Engineer: The target is a bacterial DUF4160 domain-containing protein: MPTLFRAGPYRFFCYAGDRDEPPHVHVERDDNEIKFWLKPIRLQKNKGFNTIEINRIQKLVEENQRQLLEAWNDFFDIGDT

The starting antibody Fv, numbered sequentially along each chain, is: VH: EVQLVQSGPELKKPGASVKVSCKASGYNARIRLLNWVRQAPGQGLEWMGWIYSKTGETTYADDFKGRFVFSLDTSVSTAYLQISSLKAEDTAVYYCERLTRDVNWGQGTLVTVSS VL: DIQVTQSPSSLSASVGDRVTITCITSTDIYNNLNWYQQKPGKVPKLLISGASKLKPGVPSRFSGSGSGTDFTLTISSLQPEDVATYYCLQIGEKSFTFGQGTKVEIK

Analyst: All structures and binding effects here are model predictions, not experimental findings.

Engineer: What does heavy-chain T100R do?

Analyst: The calculation disfavors it. It puts a long, positive side chain in CDR-H3, but neither version has a reliable pose to explain the result.

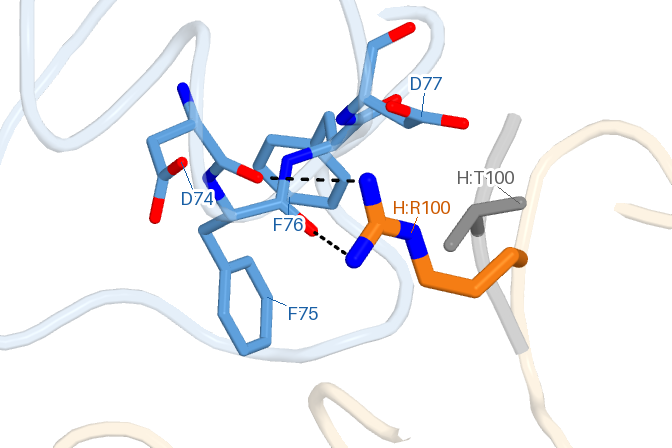
Heavy-chain T100R is shown with target D74, F75, F76 and D77, with the old side chain gray, the new one orange and target residues blue. These views use one predicted model apiece and draw its polar contacts as dashes; the text goes by what most predictions agree on, which may be fewer bonds.

Engineer: And heavy-chain W50A?

Analyst: Also disfavored. CDR-H2 loses a large aromatic side chain, though the antibody's placement remains too uncertain to assign contacts.

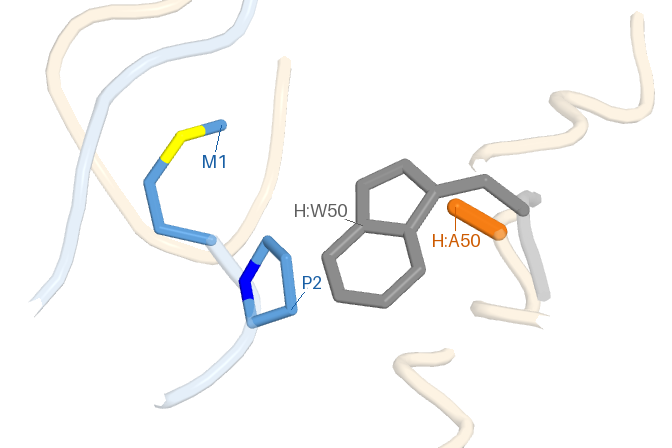
Heavy-chain W50A is shown with target M1 and P2.

Engineer: What about heavy-chain R32D/T100E with light-chain K53L?

Analyst: This design is disfavored, so the parent sequence is still the starting one. All three mutations make the antibody more negative, but there is no dependable pose to interpret.

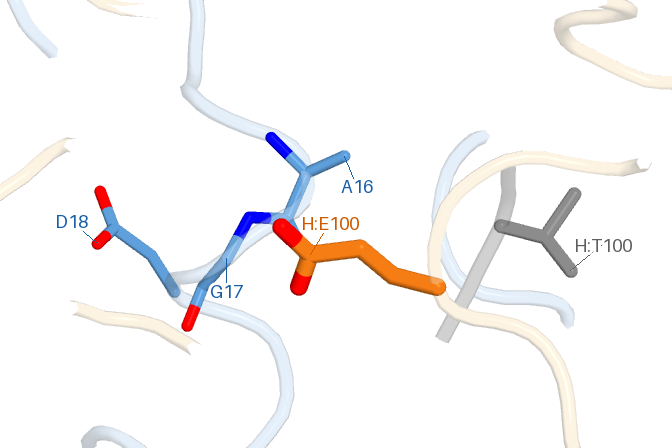
Heavy-chain T100E appears with target A16, G17 and D18, the old binder overlaid on the new pose.

Engineer: How does light-chain N32R fare?

Analyst: It is strongly favored and becomes the parent sequence. The complex now has a credible pose, in which this CDR-L1 arginine rests against target Y15 and G17 and forms a salt bridge with D18. Its reach and positive charge probably anchor that acidic loop.

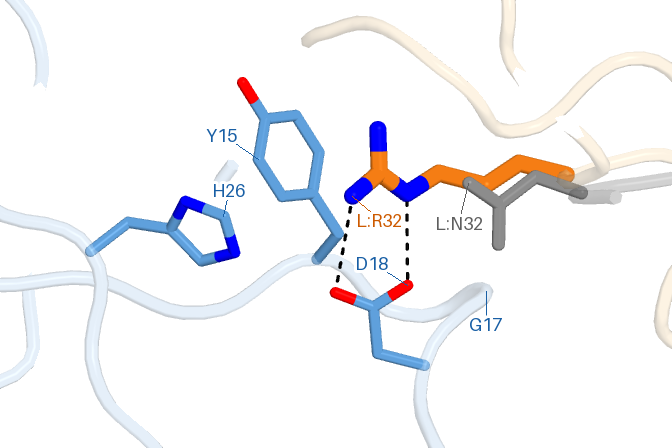
Light-chain N32R is shown with target Y15, G17, D18 and H26.

Engineer: What happens with light-chain K94S?

Analyst: The calculation favors it, and it is carried forward. In CDR-L3, lysine only grazes target M1, whereas serine hydrogen-bonds to its backbone, suggesting that a small polar group fits better. A close approach between positive light-chain K55 and target R19 also disappears.

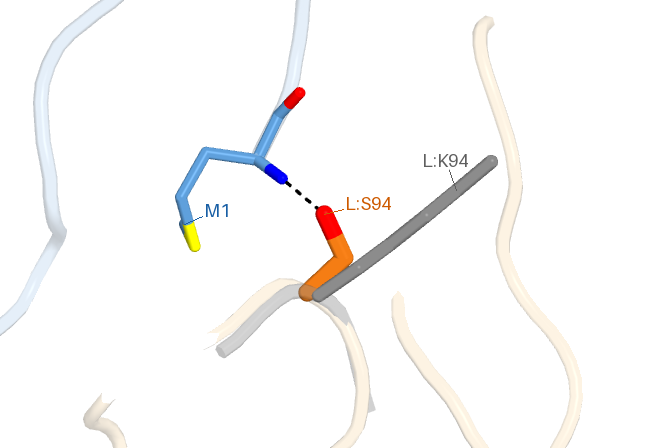
Light-chain K94S is shown with target M1.

Engineer: And light-chain K53T?

Analyst: It is essentially neutral and is not kept. The CDR-L2 lysine lies against target D20, which threonine hardly reaches, so that contact seems to matter little.

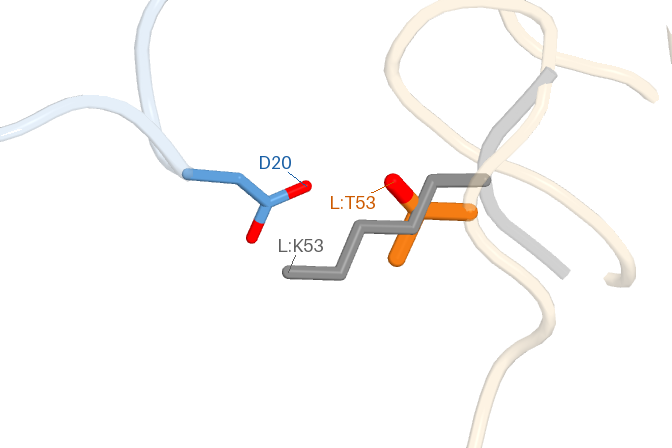
Light-chain K53T is shown with target D20.

Engineer: Suppose heavy-chain T55N accompanies light-chain K53T/I91L?

Analyst: That design is favored, and all three mutations enter the parent sequence. In CDR-H2, heavy-chain N55 turns a faint contact with target T3 into a hydrogen bond to its backbone. In CDR-L3, light-chain L91 sits against target G17 as isoleucine does. The new bond may help, but its contribution is not isolated.

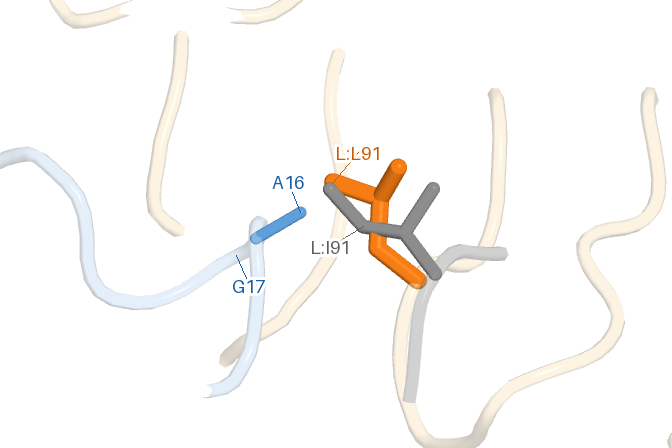
Light-chain I91L is shown with target A16 and G17.

Engineer: What about the reversions light-chain R32N/T53K/S94K?

Analyst: They are strongly disfavored. The salt bridge to target D18 and the hydrogen bond to M1 vanish, and N32 only skims the target loop. Since light-chain position 53 makes little difference alone, the other two reversions are the likely causes.

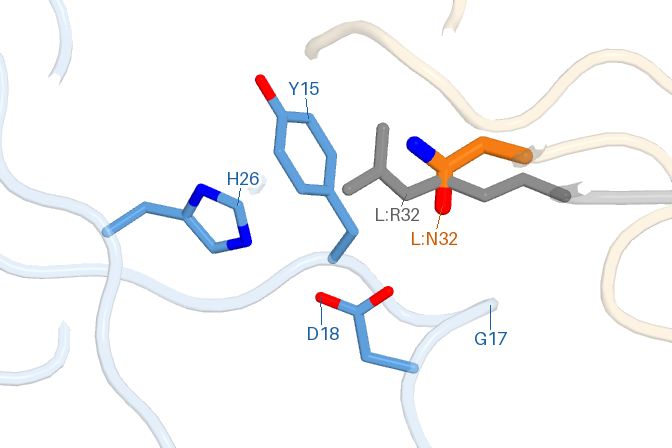
Light-chain R32N is shown with target Y15, G17, D18 and H26.

Engineer: And light-chain R32N/T53K/L91P?

Analyst: The calculation strongly disfavors this too. Proline still meets target G17, but the D18 salt bridge and light-chain S94's bond to target M1 are lost. New contacts, including light-chain K53 bonding to the target D20 backbone and light-chain E93 pairing with target R11, apparently cannot compensate.

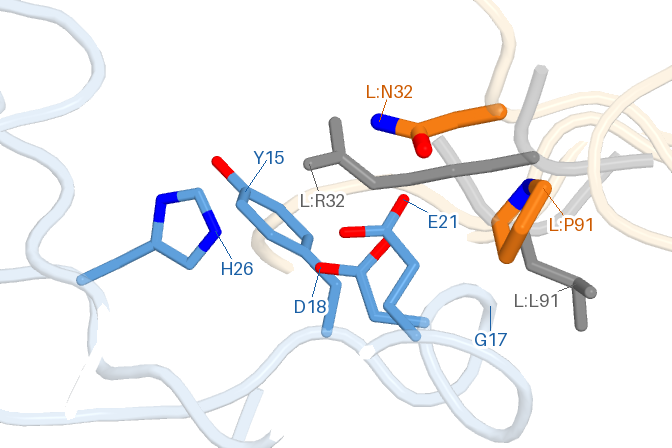
Light-chain R32N/L91P is shown with target Y15, G17, D18, E21 and H26.

Engineer: How about heavy-chain L33F with light-chain N34E/L91H?

Analyst: It comes out disfavored. The CDR-H1 phenylalanine keeps target F75 and adds M1, P2 and A16, while the CDR-L1 glutamate gains a salt bridge with target R19. Histidine retains contact with target G17, but light-chain R32 loses it. Disturbing that arginine may outweigh the gains, though no single mutation can be blamed.

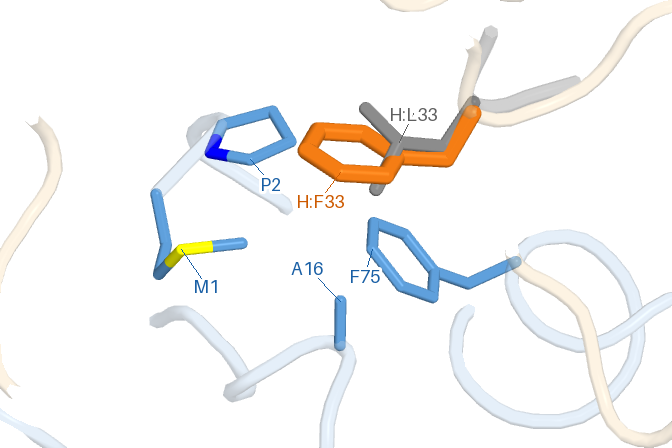
Heavy-chain L33F is shown with target M1, P2, A16 and F75.

Engineer: What does light-chain L91Y do alone?

Analyst: It is disfavored by a wide margin. Tyrosine adds contact with target Y15 and a hydrogen bond to the G17 backbone, but light-chain R32 loses both its G17 contact and its D18 salt bridge. The bulky ring seems to displace a more valuable neighbor.

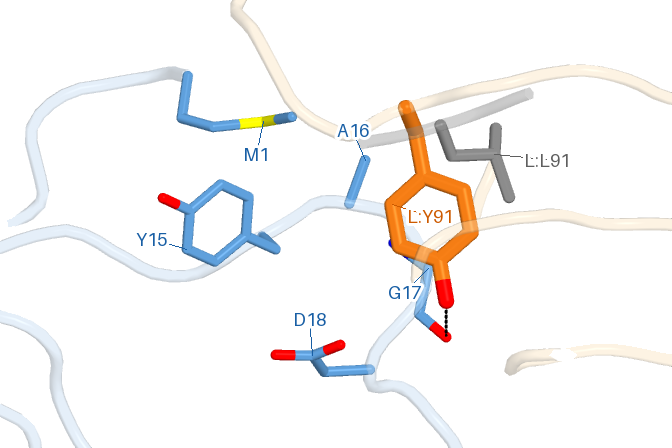
Light-chain L91Y is shown with target M1, Y15, A16, G17 and D18.

Engineer: And heavy-chain T100E by itself?

Analyst: The calculation disfavors it. The backbone hydrogen bond to target R19 survives, but glutamate leans on R19 in place of threonine's contacts with target F76 and D77. Heavy-chain R32 also loses its salt bridge to D77, although heavy-chain R30 gains one. With arginine disfavored here too, a compact, uncharged residue probably fits best.

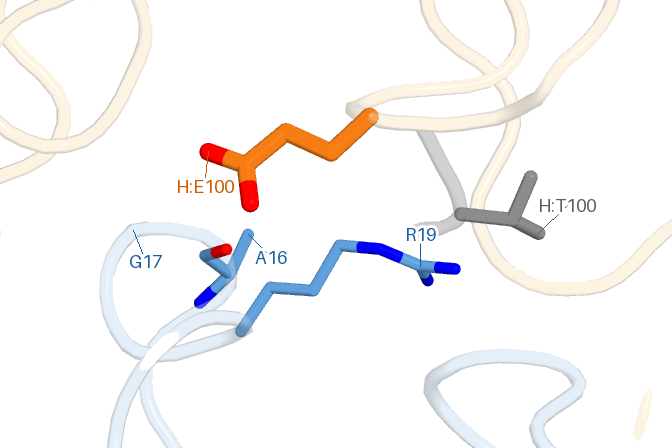
Heavy-chain T100E appears with target A16, G17 and R19, the old binder overlaid on the new pose.

Engineer: What about light-chain S49G, in the framework?

Analyst: There is no clear change, so serine stays. Glycine gives up a hydrogen bond to target D20, and light-chain K55 approaches the like-charged target R19, at little apparent cost.

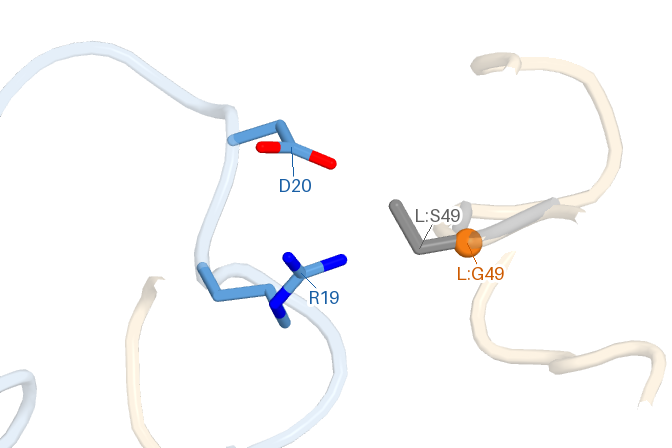
Light-chain S49G is shown with target R19 and D20.

Engineer: How does heavy-chain R98N/V103T with light-chain N31G fare?

Analyst: About level with the parent sequence, which is retained. The CDR-H3 mutations remove a salt bridge to target D77 and a glancing contact with R19, and the CDR-L1 mutation removes a marginal one with target E21. Heavy-chain R30 pairs with D77 instead, and heavy-chain T100 engages target F75, perhaps offsetting the losses.

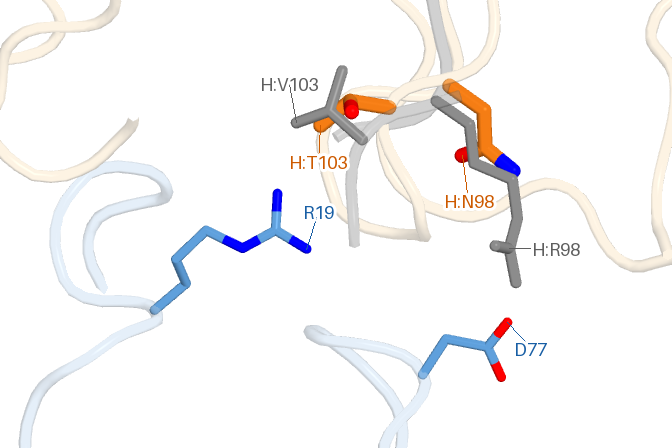
Heavy-chain R98N/V103T is shown with target R19 and D77.

Engineer: And heavy-chain R30Y/V103N with light-chain K55Q?

Analyst: This design is favored and becomes the parent sequence. In CDR-L2, glutamine trades lysine's salt bridge with target D20 for a hydrogen bond to target R19. Heavy-chain R101 gains a bond to the R19 backbone, and light-chain S49 settles against R19. Heavy-chain Y30 and N103 merely brush the target. A neutral partner plausibly suits R19 better than lysine, but the three mutations' effects cannot be separated.

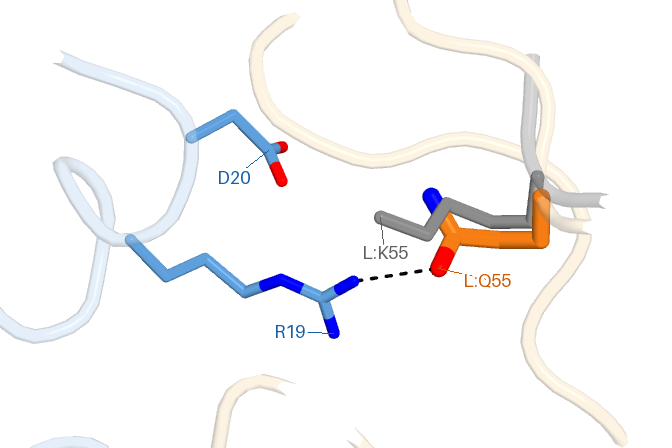
Light-chain K55Q is shown with target R19 and D20.

Engineer: What happens with light-chain N31S?

Analyst: The calculation is indifferent, and the mutation is not adopted. Weak contacts with target D18 and E21 disappear, light-chain Y30 gains a hydrogen bond to target K45, and contacts around target R19 reshuffle. The position looks peripheral.

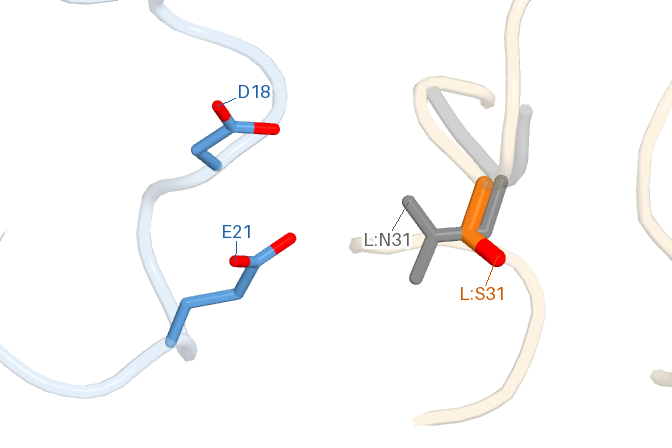
Light-chain N31S is shown with target D18 and E21.

Engineer: Which design is best overall?

Analyst: The one with heavy-chain R30Y/T55N/V103N and light-chain N32R/K53T/K55Q/I91L/K94S, which is strongly favored over the start and has a confidently predicted interface: VH: EVQLVQSGPELKKPGASVKVSCKASGYNAYIRLLNWVRQAPGQGLEWMGWIYSKNGETTYADDFKGRFVFSLDTSVSTAYLQISSLKAEDTAVYYCERLTRDNNWGQGTLVTVSS VL: DIQVTQSPSSLSASVGDRVTITCITSTDIYNRLNWYQQKPGKVPKLLISGASTLQPGVPSRFSGSGSGTDFTLTISSLQPEDVATYYCLQLGESSFTFGQGTKVEIK

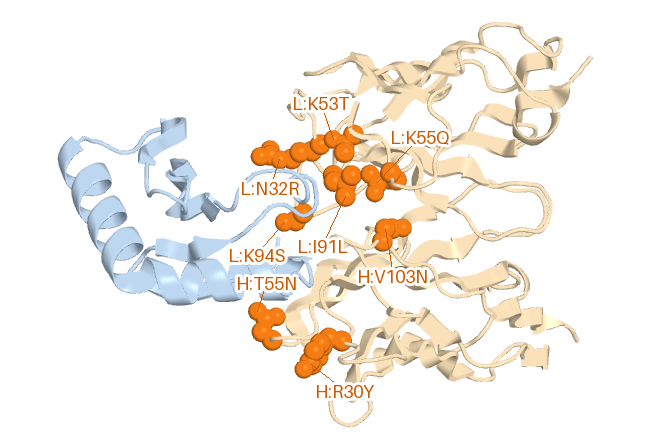
The whole complex shows the target in pale blue and the binder in pale orange, with side chains that differ from the start as orange spheres.

Engineer: What does this target want from a binder?

Analyst: Above all, the predictions favor arginine at light-chain 32, lying along target Y15 and G17 and pairing with D18. They also favor an aliphatic neighbor at light-chain 91, a small hydrogen-bonding residue at light-chain 94 for target M1, and threonine at heavy-chain 100 against target F76 and D77. Neutral amides at heavy-chain 55 and light-chain 55, facing target T3 and R19 respectively, have support only in combination with other mutations.

In the modelled complex, heavy-chain L33, W50 and Y52 and light-chain F96 cover the hydrophobic patch of target M1, P2 and F75, while positive heavy-chain R32, K54 and R98 meet target D74 and D77. The predictions argue against arginine or glutamate at heavy-chain 100, alanine at heavy-chain 50 and tyrosine at light-chain 91, and more broadly against gaining contacts at the expense of light-chain R32.